# Shaping a nanobody against an EthD domain-containing protein

The target is an EthD domain-containing protein from Bacillales.

Target sequence: MAKLIVIYEKPKDVEGFEKHYFGIHMPLARKFPKLTGASALRVVSAQNTDREPYLVVEAEFGSADDLRAALASAEGQAVTEDVANLIPFLHRPPVILIAE

Starting nanobody, numbered sequentially along the chain: QVQLVESGGGLVQAGGSLKVSCAASGRTISYYALAWFRQAPGKEREFVSGIEWDGSTYYADSVKGRFTISRDNTKNTVSLQMDSLKPEDTAVYYCAAHLIFYLLRGGEKKGPYWGQGTQVTVSS

Predicted structure:
Amino acid sequence: MAKLIVIYEKPKDVEGFEKHYFGIHMPLARKFPKLTGASALRVVSAQNTDREPYLVVEAEFGSADDLRAALASAEGQAVTEDVANLIPFLHRPPVILIAE
Amino acid sequence: QVQLVESGGGLVQAGGSLKVSCAASGRTISYYALAWFRQAPGKEREFVSGIEWDGSTYYADSVKGRFTISRDNTKNTVSLQMDSLKPEDTAVYYCAAHLIFYLLRGGEKKGPYWGQGTQVTVSS
């Protein structure tokens, strides 16, 4: 099992971020090949961080190889290219984690 | 879309120095991880150096201490200063960009934006 985890800080434009994320970005991300699970969780409490986390997103795959192939796919390219459309709503890039 | 164009390649004597640069257009690359790869004739493309959005740098063992990667987000460029050049550094040098450094570091050919390359030739 492998996970792609993305942590967005509180946007400088919350309404714009949510409109694009849920209306465009998340539908693209659900097209990842071999996706086995996905969640988007609003952060209600954070400790020992100054990054002000706002939304935690997880995409799960059966293996690290499946995750890498998904990121390299046409669907994965569309997702990563669309992150550039989220950036204007954010103070800085999201934290991106790859975990097994 | 991001377009990457390398420049600064050429012929140099062993022991010499050369700086290659990569200019990006289409979008700012300030949020991207950037890397240099090289490919000698008959060999696989190999990782040379990388730099993350926050300035963290990485080098292949074969170039560590001789090469220095840098980025200039205001000019939308990434550069590689190559000192103490050796004949085995002769290759086409490619710059690459991707949001996720893990993908660049792993050498994935699909996903990243790639330049068309610049030739570096080190004569003995």

Every structure and outcome here is a computed prediction, untested by experiment.

## 1. Position 29

Would swapping the binder's isoleucine 29 to serine help or hurt the interaction with the target?

Help, and the predicted gain is large. Neither side chain at this CDR1 position holds a steady contact, but the neighbors change. The binder's Arg27 trades a hydrogen bond to the backbone of target Glu81 for one to Asn85, and its Thr28 now packs against target Ala84. The smaller serine may let the loop settle differently. This design becomes the reference, the best so far, on which further swaps are made.

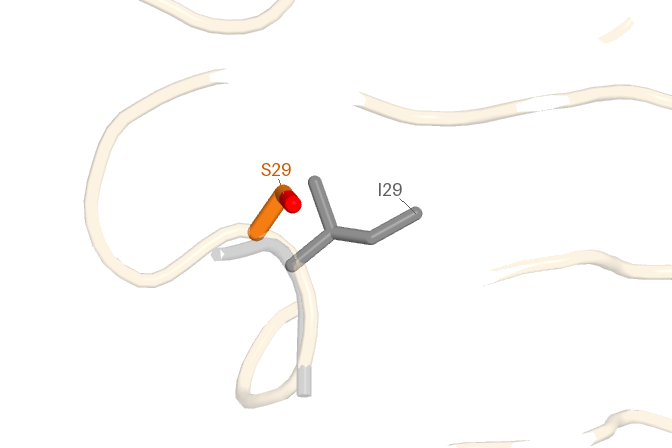
Isoleucine 29 to serine, with no target residue near enough to draw; close-ups show old side chains in gray, new ones in orange and target residues in blue. Each close-up shows one of several predicted models, with close polar atoms joined by dashes; a bond that most other predictions lack is treated as absent in the text.

## 2. Positions 108 and 109

If I swap glutamate 108 to methionine and lysine 109 to threonine in CDR3, does binding go down?

Yes, predicted binding drops sharply. In the reference, the binder's Glu108 only grazes target Ala72, and its Lys109 has no stable contact. The variant has no reliable pose, and this step alone cannot say which swap is responsible. The reference stays.

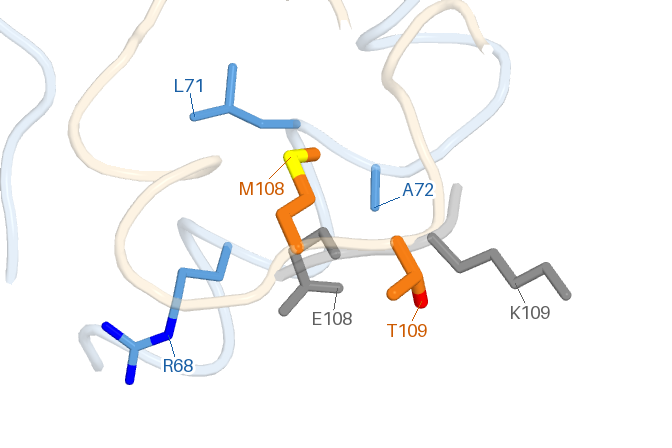
Glutamate 108 to methionine and lysine 109 to threonine, with target Arg68, Leu71 and Ala72.

## 3. Position 109

Does lysine 109 to threonine alone improve binding, or is it a liability?

It's a predicted liability, though milder than the pair. Neither residue steadily touches the target, so contacts don't explain the loss. The binder keeps Lys109.

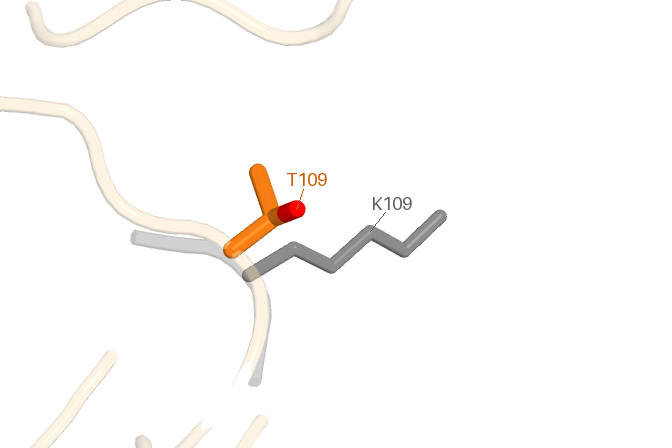
Lysine 109 to threonine, with no target residue within drawing range.

## 4. Position 108

Would glutamate 108 to methionine alone help or hurt?

Hurt, and badly, in the prediction. A charged side chain that brushes target Ala72 becomes a hydrophobic one, and the complex can no longer be modelled with confidence. This swap is enough to produce a loss like that in step 2, although so faint a contact hardly explains it. The reference is unchanged.

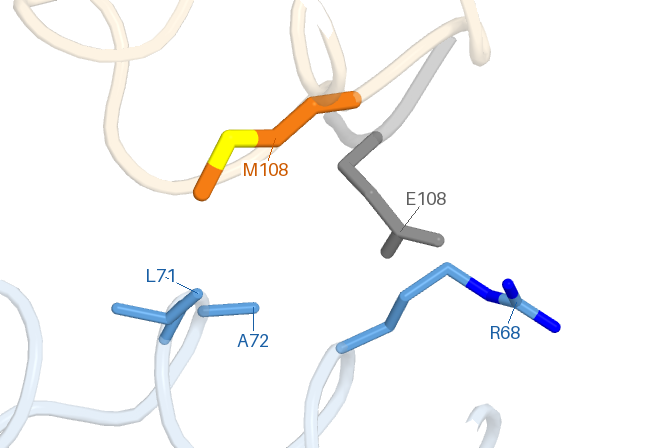
Glutamate 108 to methionine, beside target Arg68, Leu71 and Ala72.

## 5. Positions 102 and 108

If I swap tyrosine 102 to phenylalanine and glutamate 108 to proline, does binding go down?

Yes, computed binding falls steeply, with no dependable pose. In CDR3 of the reference, Tyr102 hydrogen-bonds to target Arg68 and packs against both that helix residue and Ile98 on a strand. Phenylalanine lacks the hydroxyl, while proline restricts the loop's backbone. Either could matter, and neither is kept.

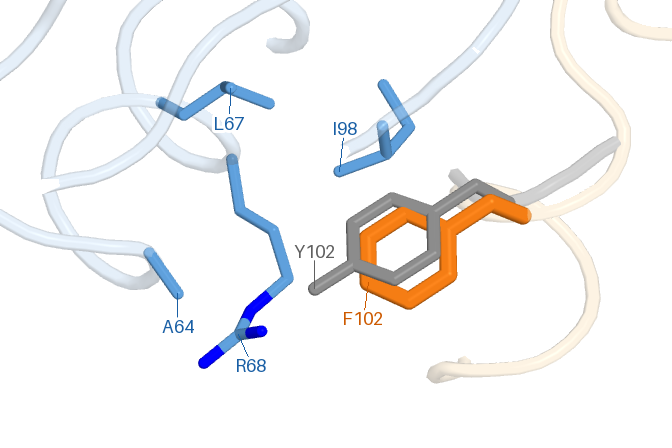
Tyrosine 102 to phenylalanine, with the variant laid onto the earlier design's pose, near target Leu67, Arg68 and Ile98.

## 6. Position 111

Does glycine 111 to asparagine improve binding, or is it a liability?

It's a major liability in the model, which finds no convincing pose. The binder's Gly111, in CDR3, lightly touches target Ala72 and Gln77. A side chain here may crowd the target, or the loop may need glycine's flexibility. Glycine stays.

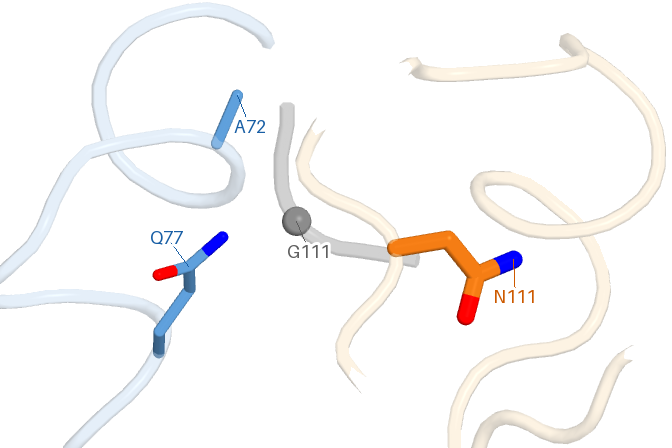
Glycine 111 to asparagine, with target Ala72 and Gln77.

## 7. Position 110

Would lysine 110 to phenylalanine help or hurt the interaction?

Hurt, by a wide predicted margin. The binder's Lys110 just reaches target Ala72 from CDR3, and with phenylalanine the placement becomes uncertain. A rigid ring may fit poorly where a flexible, charged chain can turn toward water. The swap is dropped.

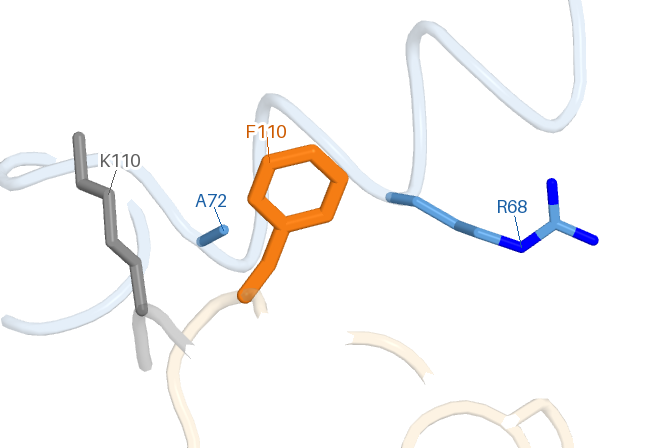
Lysine 110 to phenylalanine, near target Arg68 and Ala72.

## 8. Position 113

If I swap tyrosine 113 to phenylalanine, does binding go down?

Yes, it is predicted to drop. At the end of CDR3, the binder's Tyr113 hydrogen-bonds to Glu81 on a target helix, whereas phenylalanine makes only a glancing contact. The swap removes just the hydroxyl, a good donor for a carboxylate, so that bond probably accounts for the difference. Tyrosine remains.

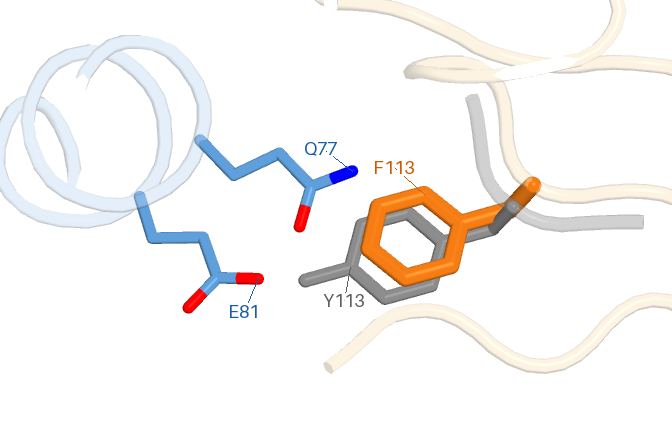
Tyrosine 113 to phenylalanine, with target Gln77 and Glu81.

## 9. Positions 103 and 108

Does leucine 103 to glutamine, together with glutamate 108 to glutamine, improve binding, or is it a liability?

The pair is a severe predicted liability and leaves no trustworthy pose. In the reference, CDR3's Leu103 rests against target Leu71, a hydrophobic match that a polar amide would probably serve poorly. But the binder also loses the charge at position 108, so the blame cannot be assigned. Both swaps are discarded.

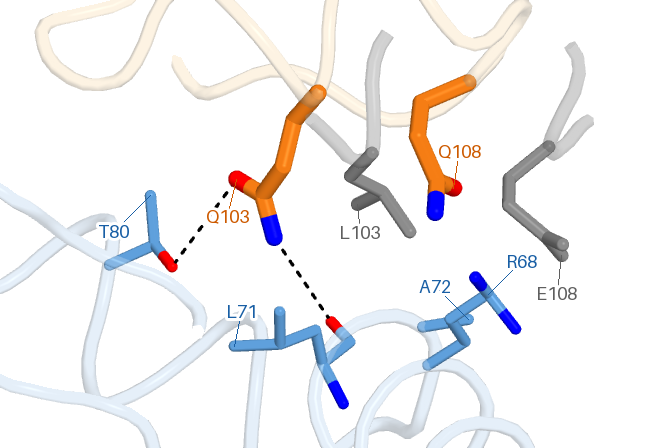
Leucine 103 to glutamine and glutamate 108 to glutamine, with target Arg68, Leu71, Ala72 and Thr80.

## 10. Position 27

Would arginine 27 to glutamine in CDR1 help or hurt?

Hurt, with a large computed loss. The binder's Arg27 lies against target Ala84 and hydrogen-bonds to Asn85 in the same helical stretch. Glutamine keeps the packing but loses the bond. Being polar is apparently not enough, and arginine's reach or charge may be needed. The reference holds.

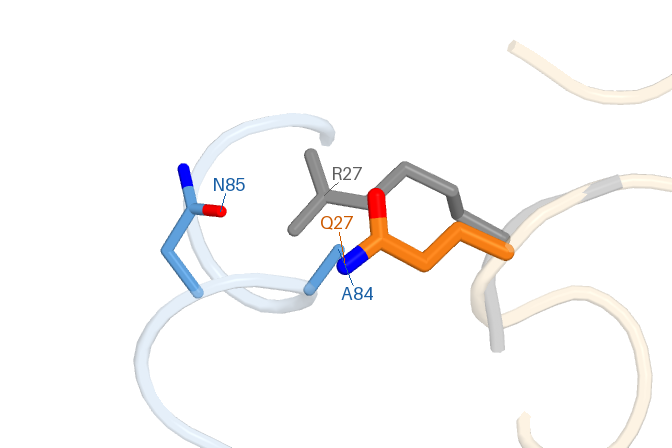
Arginine 27 to glutamine, facing target Ala84 and Asn85.

## 11. Position 27

If I swap arginine 27 to isoleucine, does binding go down?

Yes, modelled binding drops heavily, and this time the pose is unreliable too. Isoleucine might suit the methyl group of target Ala84, but its side chain cannot hydrogen-bond to Asn85. Together with step 10, this suggests that packing alone is insufficient here. The binder keeps Arg27.

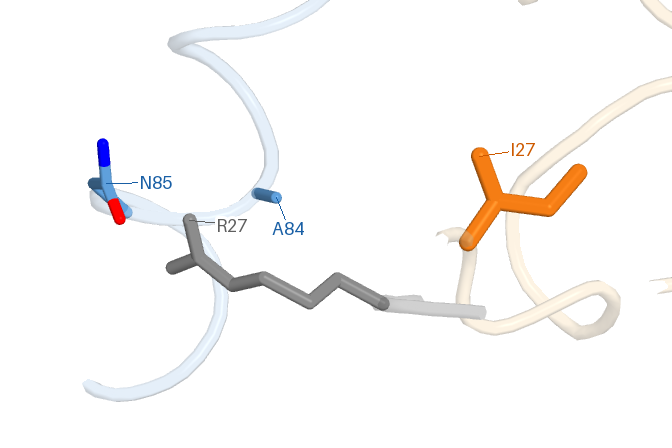
Arginine 27 to isoleucine, facing target Ala84 and Asn85.

## 12. Position 102

Does tyrosine 102 to asparagine improve binding, or is it a liability?

It's a serious liability in the prediction, with no credible pose. Asparagine can form hydrogen bonds, but it is probably too short to bridge target Arg68 and Ile98 as tyrosine does, and it offers no ring to pack against them. The swap is set aside.

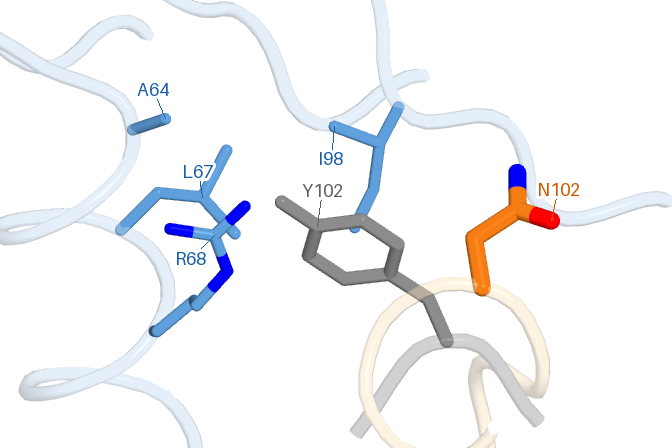
Tyrosine 102 to asparagine, with target Ala64, Leu67, Arg68 and Ile98.

## 13. Positions 100 and 102

Would isoleucine 100 to leucine, combined with tyrosine 102 to glycine, help or hurt?

Hurt: predicted binding is far weaker and the pose is in doubt. In the reference, CDR3's Ile100 nestles against target Leu71 and Ile96. Leucine keeps the hydrophobic character with different branching, while glycine removes the whole side chain that meets target Arg68 and Ile98. Glycine is the more drastic change, but the effects are not separated. Neither swap carries forward.

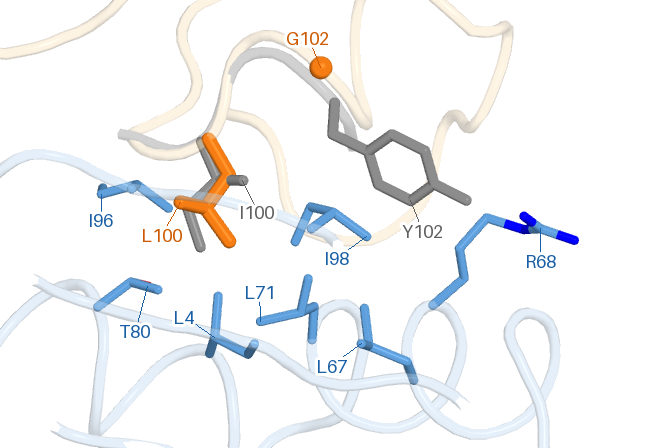
Isoleucine 100 to leucine and tyrosine 102 to glycine, laid onto the earlier design's pose, with target Arg68, Leu71, Ile96 and Ile98 among the residues drawn.

## 14. Positions 52 and 108

If I swap glutamate 52 to glutamine and glutamate 108 to methionine, does binding go down?

No, predicted binding goes up. The binder's Met108 packs against target Ala72, which glutamate only skimmed, and its Tyr31 gains contact with target Arg92. Position 52, in CDR2, has no steady contact before or after.

Methionine alone does badly in step 4, so its effect evidently depends on Gln52, for reasons the contacts don't reveal. Gln52 is not tested alone. Both swaps enter the new reference.

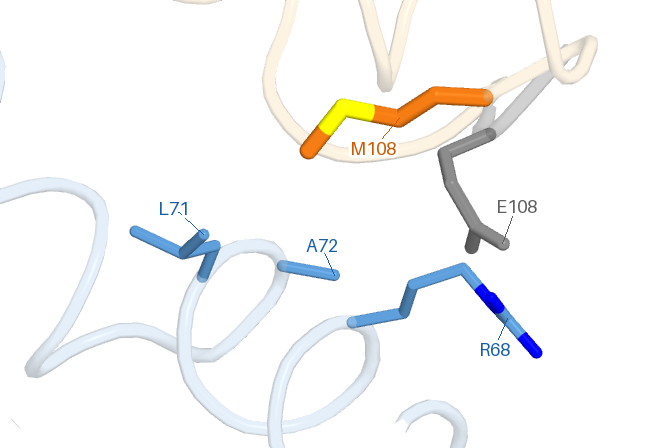
Glutamate 108 to methionine, shown with target Arg68, Leu71 and Ala72.

## 15. Position 106

Does glycine 106 to tyrosine improve binding, or is it a liability?

It improves predicted binding. Glycine at this CDR3 position has no lasting contact, while tyrosine both packs against target Arg68 and hydrogen-bonds to it. The binder's Met108 also shifts from target Ala72 to Arg68. Tyrosine plausibly suits this spot because its ring can lie along an arginine while its hydroxyl bonds. This design becomes the reference.

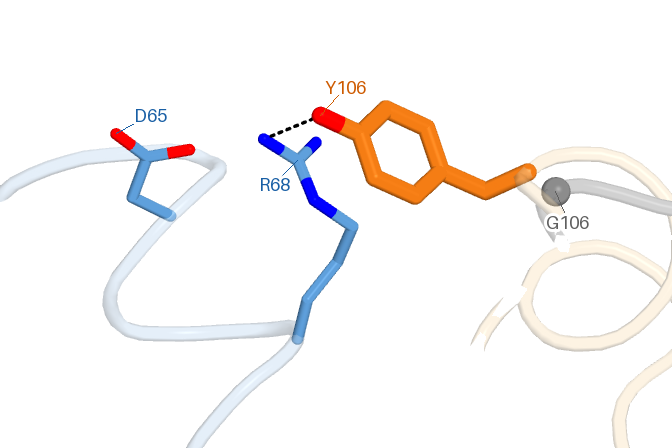
Glycine 106 to tyrosine, with target Asp65 and Arg68.

## 16. Position 99

Would leucine 99 to methionine help or hurt the interaction?

Hurt, according to the model. In CDR3, Leu99 fits against the target's helical Thr80 and Val83 and its strand residue Ile96. Methionine retains only Val83, and although the binder's His98 picks up Thr80, that does not make up the loss. Branched leucine seems to fill this space better than a slender, flexible chain, and it stays.

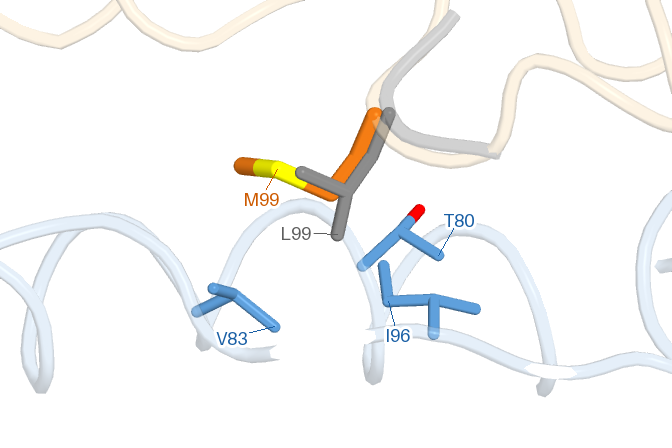
Leucine 99 to methionine, among target Thr80, Val83 and Ile96.

## 17. Position 102

If I swap tyrosine 102 to glutamine, does binding go down?

Yes, the predicted drop is large. Glutamine still touches target Ile98 but loses both the packing and the hydrogen bond with Arg68. The binder's Tyr106, added in step 15, evidently cannot substitute for Tyr102. The reference stands.

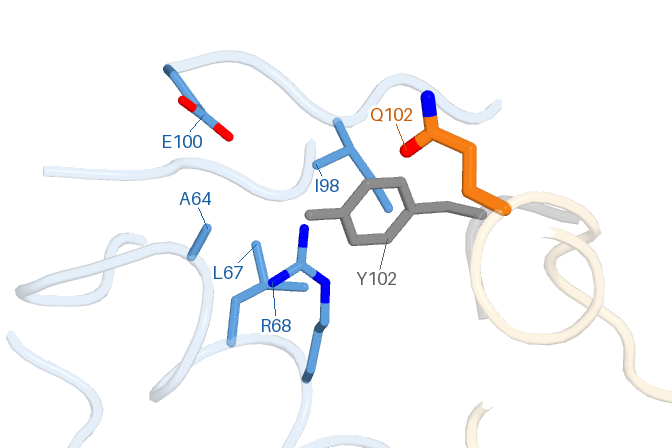
Tyrosine 102 to glutamine, with target Leu67, Arg68, Ile98 and Glu100.

## 18. Position 31

Does tyrosine 31 to phenylalanine improve binding, or is it a liability?

Neither; it's about neutral in the prediction. Both rings pack from CDR1 against target Ile87 and the loop residues Arg92 and Pro93, and the binder's Ile100 gains contact with target Leu4. Unlike the hydroxyl at position 113, this one appears dispensable. With no clear gain, the reference keeps tyrosine.

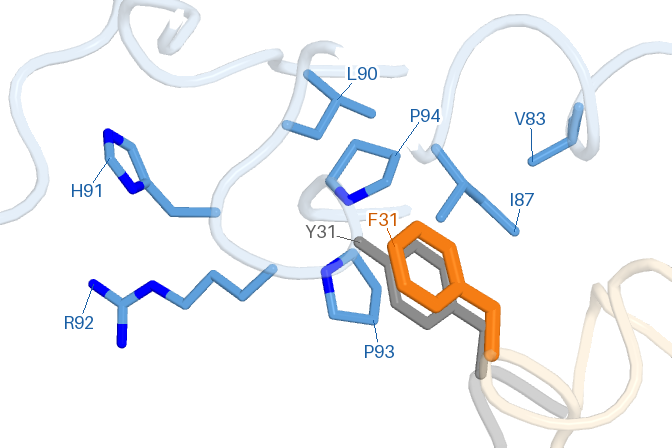
Tyrosine 31 to phenylalanine, with target Ile87, Arg92 and Pro93 among the residues drawn.

## 19. Positions 31 and 106

Would tyrosine 31 to asparagine, along with tyrosine 106 to phenylalanine, help or hurt?

Hurt, as computed. The binder's Asn31 keeps target Pro93 but loses Ile87 and Arg92, while its Phe106 packs against target Arg68 without the hydrogen bond. The binder's His98 gains contact with target Thr80. The missing ring, the missing hydroxyl or both could explain the decline, and neither swap is kept.

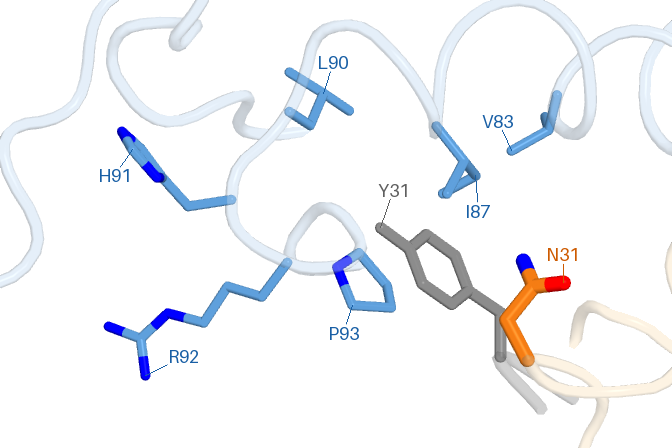
Tyrosine 31 to asparagine, with target Ile87, Arg92 and Pro93 among those shown.

## What this target wants from a binder

The best design overall comes from step 15 and carries isoleucine 29 to serine, glutamate 52 to glutamine, glycine 106 to tyrosine and glutamate 108 to methionine. It has a confidently modelled interface and is predicted to bind far better than the starting nanobody.

Final sequence: QVQLVESGGGLVQAGGSLKVSCAASGRTSSYYALAWFRQAPGKEREFVSGIQWDGSTYYADSVKGRFTISRDNTKNTVSLQMDSLKPEDTAVYYCAAHLIFYLLRYGMKKGPYWGQGTQVTVSS

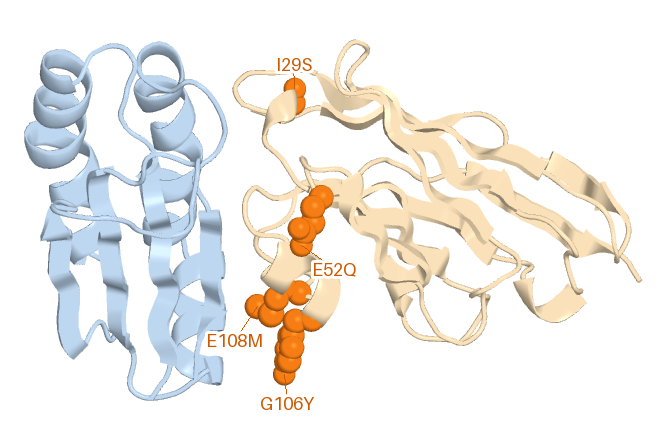
The whole final complex, with the target in pale blue, the binder in pale orange and side chains that differ from the start as orange spheres.

The predictions favor a hydrophobic center, with the binder's Leu99, Ile100 and Leu103 covering target Leu71, Thr80, Val83 and Ile96. Leucine is preferred to methionine at 99, while positions 100 and 103 are changed only in pairs and so are less well understood. Beside this center, target Arg68 is best served by tyrosines at binder positions 102 and 106, which supply both packing and hydrogen bonds.

Elsewhere, the models favor the binder's Arg27 bonding to target Asn85 and the backbone of Ala84, and its Tyr113 bonding to target Glu81. Either tyrosine or phenylalanine suits binder position 31, which shares target Arg92 and Pro93 with the binder's Trp53, a residue never varied here. Positions with no steady contact matter too: serine is favored at 29 and lysine at 109.

The predictions argue against shortening the binder's Arg27, replacing its Tyr102 with an amide, removing the hydroxyl at 113, or putting phenylalanine at 110 or asparagine at 111. They favor methionine at 108 only in company with glutamine at 52, so those swaps are best carried together.